Substitutions in a minibinder against a CheW-like domain-containing protein

The target is a CheW-like domain-containing protein from Erysipelotrichaceae.

Target sequence: MKNGEQDRQALAVTCGNVIVLLPIQMVKKVYAMEQVKGKNENQYLLEGVEYSGYFLYELLKQDKEMVNYAILIQCDDWDYILFVAKVLNVILLDEPCTLPFYMQRPPFSYIETCYPLDTQKIGYQLDLDELLHQHQIIDREAVYGK

Starting binder: MSKEELEKLLEILEEAEEELEEIFEELFKEVSKADGKNKKKLMNYLTGMKDFINMSIKNLEHDIEELLEEIEEEEEE

Folding the sequences together gives this model.
């Protein structure tokens, strides 16, 4: 097994005890929360630019927790902020593992791929568009399969 | 369902989370006695299952909490 995919890197972040993997190409920049200025309920300013912001723990329906980082995400049509509790490190994605069939069904269809990590942990790469669609934040047409 | 019934369901789910944590601790302890590649593969299976069950319970708790909020808003009107 080779590192033929050395540019396949992801930023590992946390939501409670769940490790979420964000492919590095979708991460424009990582900010500390001190750099974020609230404008209204879900609008925030980063370096003078306004973005919608979403809390990862709300999206995953997990316990509310202190968020310490704002990640500027570039995904499909627009940039937005994803607030996360912790940023761990950049990891190299190697061998994915097969998802159990019960994790491939709604409401967990937003889990795209999982990767075993070194410390008895699994990192979950999420389909953020699907996750936002499930929360009615974006309108996503069915992709063309036929 | 009534407010009191929903609050009871939350209590049951929270207790189940604590009991499941203990069960998984024992399962990981037993698997840690194994050697070789079977140990790593089984640890991955258990970790994924634990994450799935925990995420599922938390999602249900979240849904119940939303229902409680709706009931409380109606009572305040």
């Amino acid at each position: 097994m080779k590192n033929g995919e050395q540019d396949r890197q992801a930023l590992a972040v946390t939501c409670g005890n769940v490790i979420v993997l964000l492919p590095i190409q979708m991460v424009k920049k990582v900010y500390a929360m001190e750099q974020v200025k609230g404008k209204n309920e879900n609008q925030y300013l980063l370096e003078g630019v306004e973005y919608s912001g979403y809390f990862l723990y709300e999206l995953l329906k997990q316990d509310k927790e202190m968020v310490n980082y704002a990640i500027l995400i570039q995904c499909d049509d627009w940039d937005y902020i994803l607030f996360v509790a912790k940023v761990l490190n950049v990891i190299l994605l190697d061998e994915p593992c097969t998802l159990p069939f019960y994790m491939q069904r709604p409401p967990f269809s937003y889990i795209e791929t999982c990767y075993p990590l070194d410390t008895q942990k699994i990192g979950y790469q999420l389909d953020l568009d699907e996750l936002l669609h499930q929360h009615q934040i974006i309108d996503r047409e069915a992709v063309y399969g036929k | 369902m009534s407010k009191e019934e929903l609050e009871k369901l939350l209590e049951i789910l929270e207790e189940a989370e604590e009991e499941l944590e203990e069960i998984f601790e024992e399962l990981f302890k037993e698997v840690s006695k194994a050697d070789g590649k079977n140990k790593k593969k089984l640890m991955n299976y258990l970790t994924g299952m634990k994450d799935f069950i925990n995420m599922s319970i938390k999602n249900l708790e979240h849904d119940i909490e939303e229902l409680l909020e709706e009931i409380e808003e109606e009572e305040e009107e």

All structures and binding effects here are computed, not measured.

Problem: What happens when the binder gets serine in place of Asp51 and glutamate in place of Lys58, both on its second helix?

Solution: The variant scores far below the starting design, which remains the running best. Originally, Asp51 hydrogen-bonds to target Tyr124 and Lys58 forms a salt bridge with target Asp63. Serine may be too short and glutamate may be repelled, but the variant cannot be placed reliably on the target.

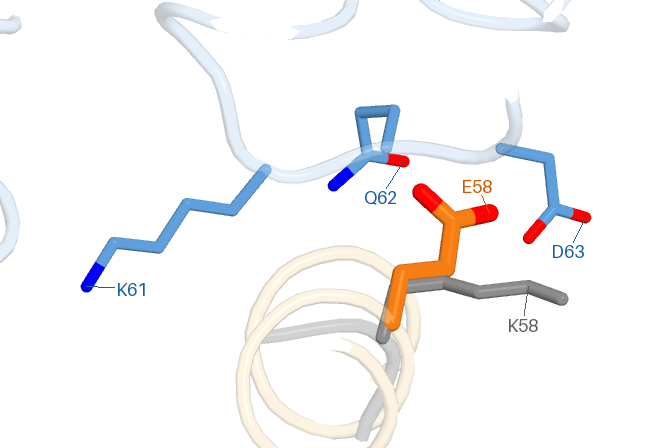
Glutamate (orange) in place of Lys58 (gray), overlaid on the starting pose beside target Lys61, Gln62 and Asp63 (blue). In every panel, a dashed line is a polar contact in that particular model; a bond that most other predictions lack is treated as absent in the text.

Problem: What about leucine in place of Met55, glycine in place of Lys58 and valine in place of Ile71?

Solution: Predicted binding is essentially unchanged, so none is kept. Leu55 still packs against target Val18 and Phe108 and adds a backbone hydrogen bond to target Gln62, perhaps offsetting the lost Lys58 salt bridge. Position 71 makes no lasting contact.

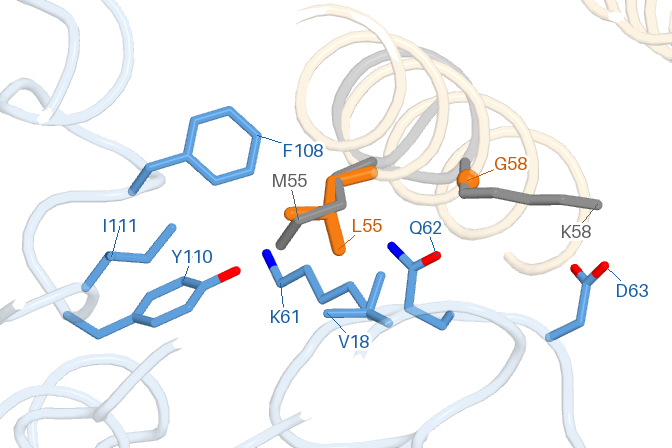
Leucine and glycine in place of Met55 and Lys58, near target Val18, Gln62, Asp63 and Phe108.

Problem: How do histidine in place of Gly48, alanine in place of Ser56 and tyrosine in place of His62 fare?

Solution: Together they are predicted to strengthen binding, giving a new running best. Where glycine hardly reached the target, His48 lies against its Pro100, Cys114, Ile122 and Tyr124 and hydrogen-bonds to that tyrosine. Filling this space plausibly explains the gain, since the other two positions keep their partners, though no substitution is isolated.

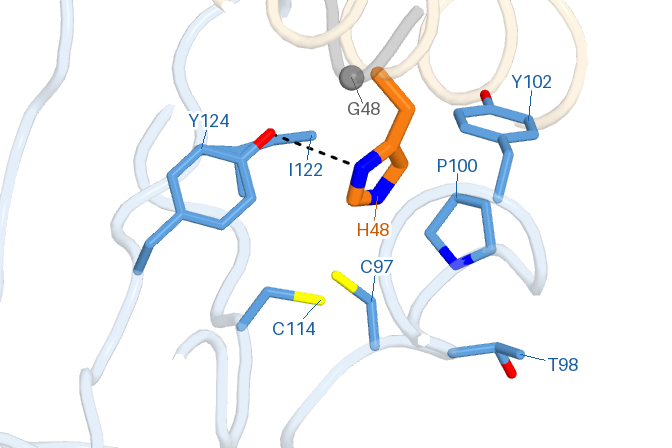
Histidine in place of Gly48, among target Pro100, Cys114, Ile122 and Tyr124.

Problem: What follows from asparagine in place of both Glu21 and Asp51, with isoleucine in place of Met43?

Solution: The variant scores level with the running best and is dropped. Asn51 preserves the hydrogen bond to target Tyr124, suggesting that no charge is needed there. Position 43 still meets target Gln120, and position 21 has no stable partner.

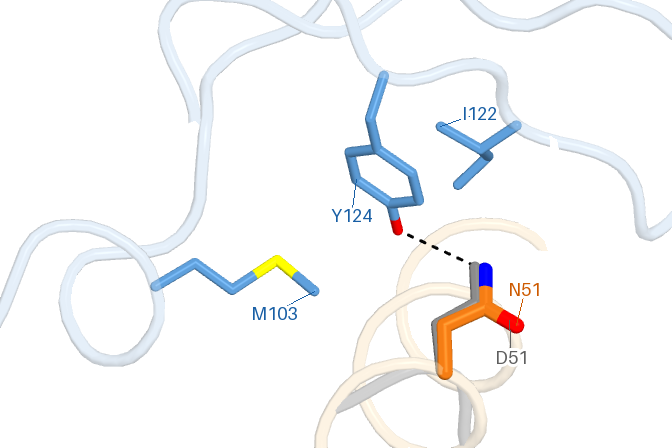
Asparagine in place of Asp51, near target Met103, Ile122 and Tyr124.

Problem: What of valine in place of Phe52, glutamate in place of Lys58 and glutamine in place of Asn59?

Solution: This set is computed to be strongly unfavorable and is discarded. With no reliable pose, the cause is uncertain. Valine may cover target Tyr102, Met103 and Phe108 poorly, glutamine may disrupt the hydrogen bond to the backbone of target Leu60, and glutamate would again face target Asp63.

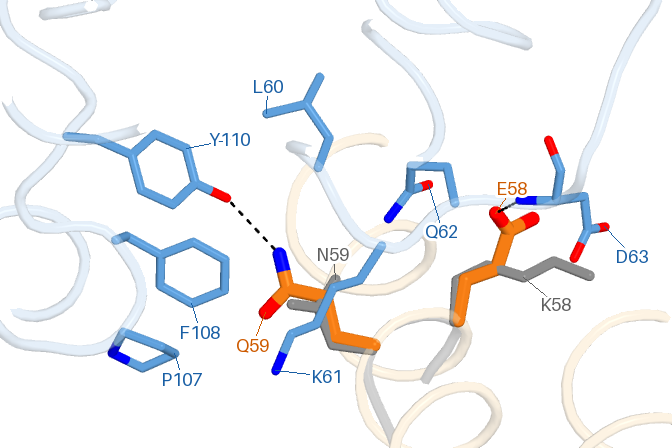
Glutamine and glutamate in place of Asn59 and Lys58, near target Leu60, Lys61 and Asp63.

Problem: How does the binder respond to glutamate in place of Lys29, isoleucine in place of Met43 and leucine in place of Met55?

Solution: Modeled binding holds steady, and the running best stays. Leu55 keeps target Phe108 but loses Val18, Ile43 only grazes target Gln120, and position 29 lies outside the interface.

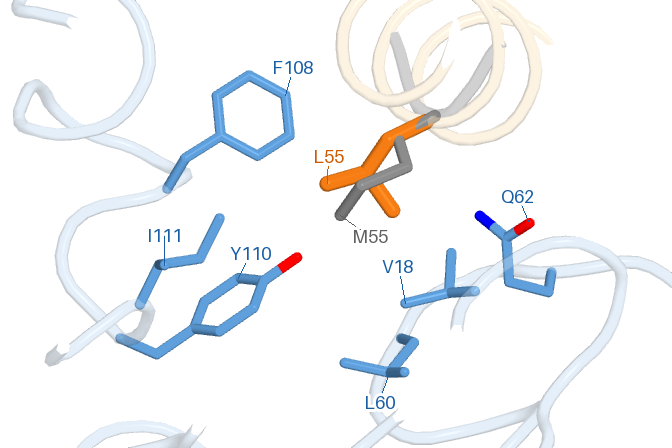
Leucine in place of Met55, near target Val18, Gln62 and Phe108.

Problem: What if glutamate in place of Asn54 accompanies leucine in place of Met55 and glycine in place of Lys58?

Solution: The variant scores above the running best and replaces it. Asn54 had no regular partner, whereas the longer Glu54 touches target Val18 and hydrogen-bonds to the side chain and backbone of target Asn17. The other two substitutions again trade a salt bridge for a backbone hydrogen bond. They appeared in a neutral variant earlier, which points toward Glu54, although the background differs.

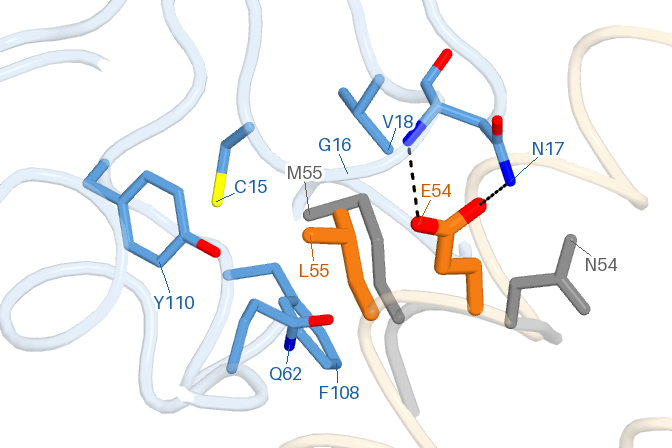
Leucine and glutamate in place of Met55 and Asn54, near target Asn17, Val18, Gln62 and Phe108.

Problem: What comes of restoring glycine in place of His48, asparagine in place of Glu54 and lysine in place of Gly58?

Solution: The reversal is predicted to weaken binding and is not kept. The salt bridge to target Asp63 returns, but apparently cannot make up for losing the His48 packing and the hydrogen bonds to target Tyr124, Asn17 and Gln62.

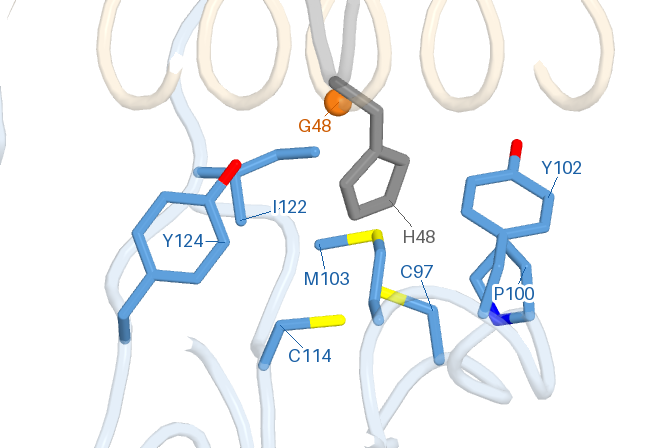
Glycine in place of His48, near target Pro100, Cys114, Ile122 and Tyr124.

Problem: How do arginine in place of Asn44 and asparagine in place of Asp51 perform?

Solution: The pair is computed to be favorable and is carried forward. Asn44 only brushed target Ile122, while the longer arginine rests on target Cys97 and Pro116. Asn51 keeps the bond to target Tyr124. The added packing may help, but credit belongs to the pair.

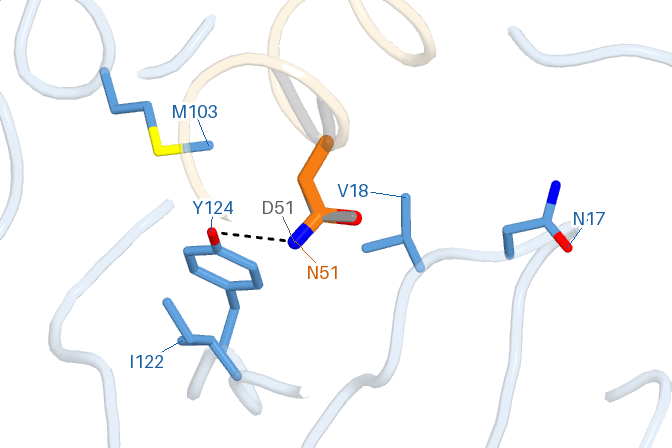
Asparagine in place of Asp51, near target Val18, Met103 and Tyr124.

Problem: What about methionine in place of Phe52 and phenylalanine in place of Glu61?

Solution: This variant scores below the running best and is set aside. Met52 still meets target Tyr102, Met103 and Phe108, though a flexible chain may suit them less than a ring. Phe61 scarcely reaches target Asp63, and binder Glu54 loses part of its hold on target Asn17 and Val18.

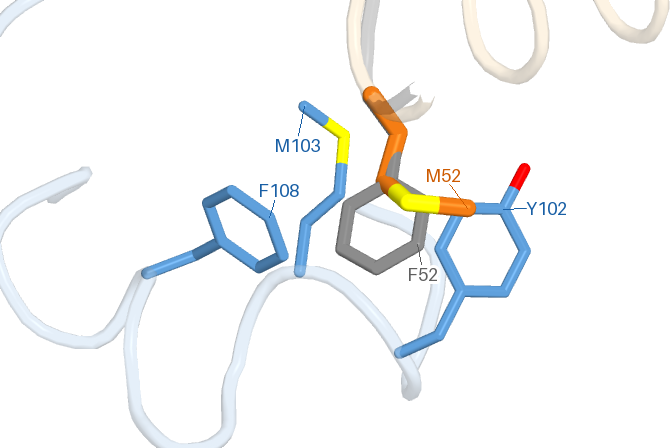
Methionine in place of Phe52, beside target Tyr102, Met103 and Phe108.

Problem: What happens with valine in place of Leu9, alanine in place of Ser32 and isoleucine in place of Arg44?

Solution: The variant scores about the same, so the running best stands. Positions 9 and 32 are off the interface. Ile44 gives up target Cys97 and Pro116 without evident cost, so those contacts do not readily explain the earlier gain.

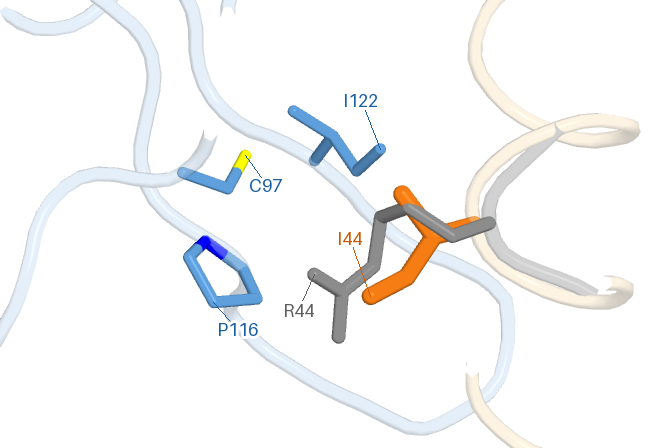
Isoleucine in place of Arg44, near target Cys97, Pro116 and Ile122.

Problem: What does glutamate in place of Lys29 do alone?

Solution: It is computed to be neutral and is left out. Neither side chain engages the target from this site on the first helix.

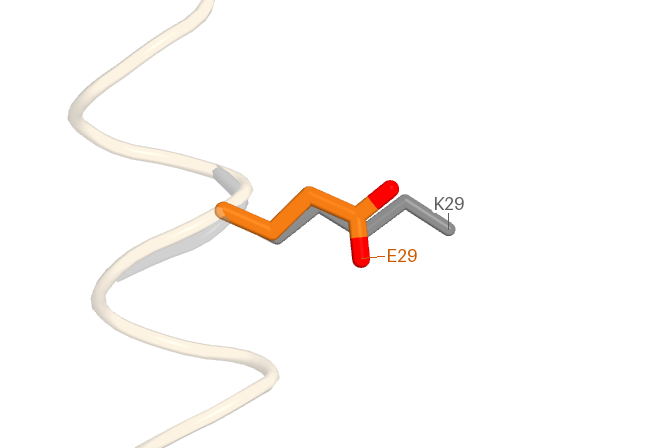
Glutamate in place of Lys29, with no target residue nearby.

Problem: How about leucine in place of His48 and asparagine in place of Glu54?

Solution: The combination is computed to be unfavorable and is dropped. Leucine covers much of the same nonpolar patch but cannot hydrogen-bond to target Tyr124 or the backbone of target Thr98. Asn54 loses the bonds to target Asn17. Either loss could be responsible.

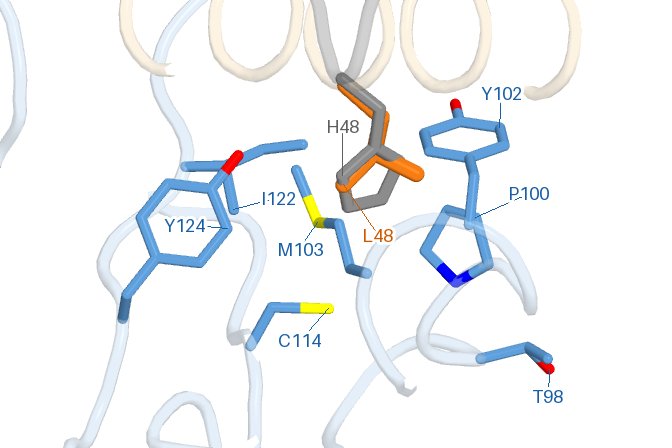
Leucine in place of His48, among target Thr98, Pro100, Met103, Ile122 and Tyr124.

Problem: And leucine in place of Glu54, by itself?

Solution: It is predicted to weaken binding, so glutamate stays. Leucine still touches target Asn17 but has no polar tip to bond with it, and the contact with target Val18 disappears. Hydrogen bonding thus seems to matter here more than bulk.

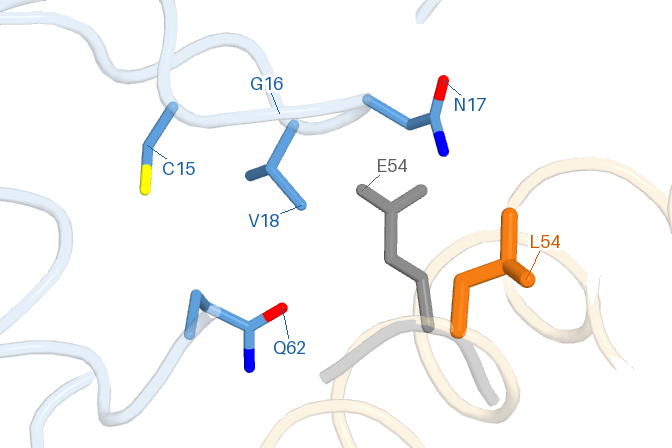
Leucine in place of Glu54, near target Asn17, Val18 and Gln62.

Problem: What is the effect of isoleucine in place of Met43 alone?

Solution: Predicted binding hardly moves, and methionine is retained. Isoleucine makes fuller contact with target Gln120, but that loop contact seems to add little.

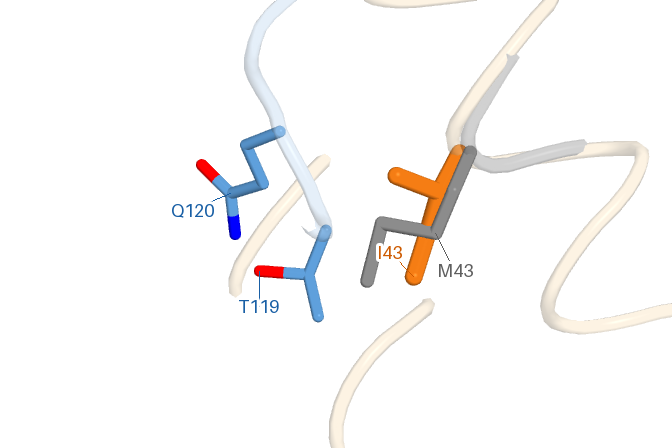
Isoleucine in place of Met43, beside target Thr119 and Gln120.

Problem: What about asparagine in place of Glu21 alone?

Solution: It scores on a par with the running best and is not adopted. Neither residue holds a contact with the target.

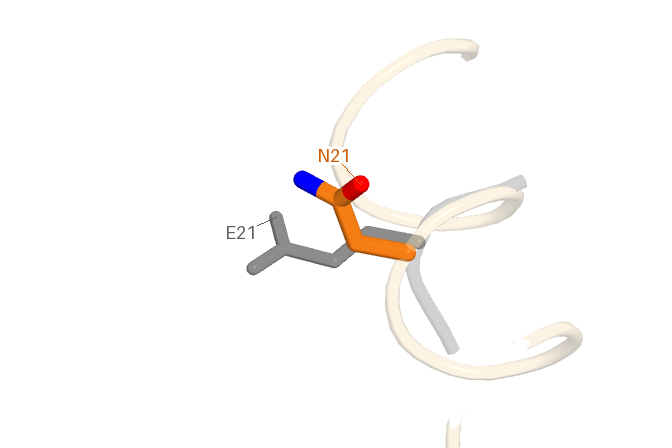
Asparagine in place of Glu21, with no target residue in range.

Problem: How does lysine in place of Glu61 fare?

Solution: It is predicted to strengthen binding and joins the running best. Glutamate held a negative charge near target Asp63, whereas lysine forms a salt bridge with it. Turning repulsion into attraction is the likely reason.

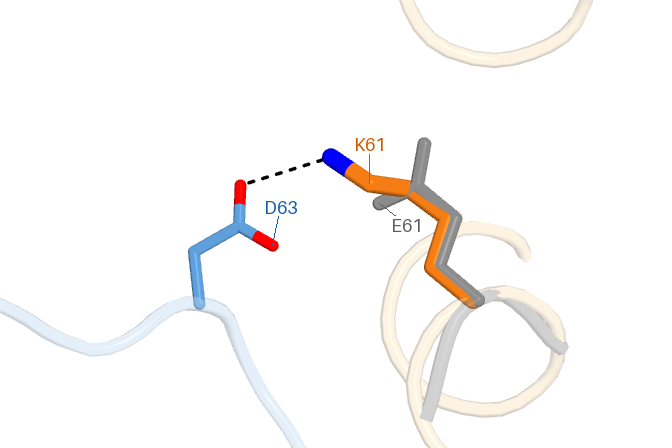
Lysine in place of Glu61, beside target Asp63.

Problem: What does aspartate in place of Phe28 do?

Solution: The computed effect is negligible, and phenylalanine stays. Binder positions 28 and 47 both lose their packing against target Gln120, again suggesting that this residue contributes little.

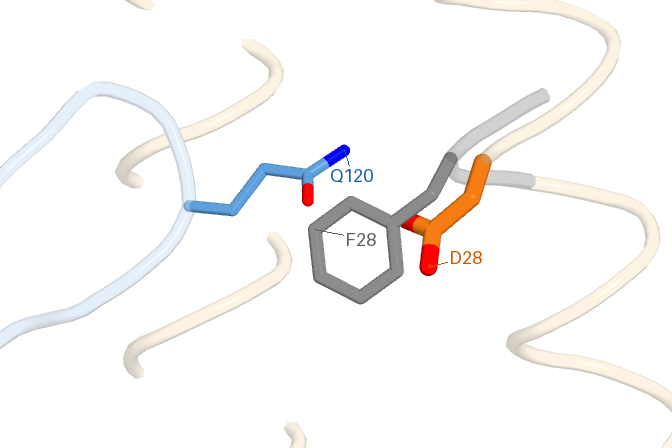
Aspartate in place of Phe28, near target Gln120.

Problem: What results from leucine in place of Phe52, asparagine in place of Glu54 and glutamate in place of Tyr62?

Solution: The variant scores far below the running best and is discarded. Leu52 keeps the same partners without an aromatic ring, and Asn54 loses the bonds to target Asn17. Glu62 gives up tyrosine's hydrogen bond to target Glu58 and brings a like charge near target Asp63. All three may contribute.

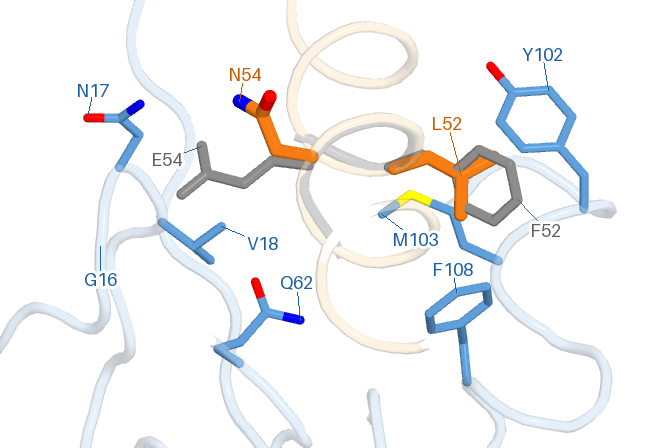
Leucine and asparagine in place of Phe52 and Glu54, near target Asn17, Tyr102, Met103 and Phe108.

The overall best design is the variant that introduces lysine in place of Glu61. It also carries Arg44, His48, Asn51, Glu54, Leu55, Ala56, Gly58 and Tyr62. It scores far above the start, with a confidently modeled interface.

Final binder: MSKEELEKLLEILEEAEEELEEIFEELFKEVSKADGKNKKKLMRYLTHMKNFIELAIGNLKYDIEELLEEIEEEEEE

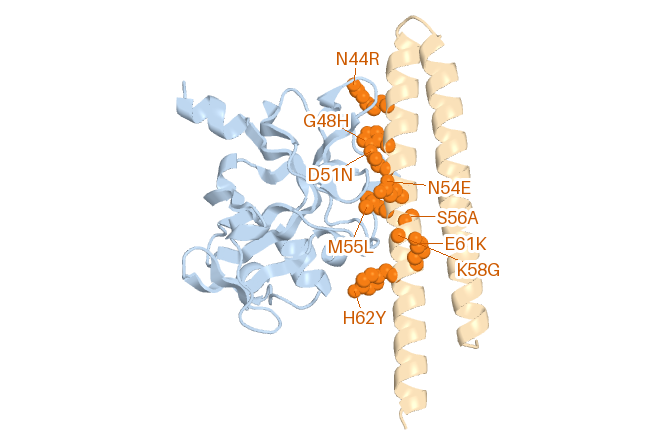
The final complex, with the target pale blue, the binder pale orange and the substituted side chains as orange spheres.

The predictions favor an interface carried by the binder's second helix. Position 48 suits a ring that can both pack and hydrogen-bond to target Tyr124, a residue that aspartate or asparagine at 51 also bonds. Position 52 appears to prefer phenylalanine against target Tyr102, Met103 and Phe108, though it is never varied alone. Methionine or leucine serves at 55, and Asn59 bonds to the target backbone.

The clearest preferences are glutamate at 54, reaching target Asn17, and lysine at 61, pairing with target Asp63. The predictions argue against acidic residues at binder positions 58, 61 and 62 near that aspartate, against shrinking Phe52, and against giving up the hydrogen bonds at 48 and 54. The substitutions tried on the first helix and at position 43 make little computed difference.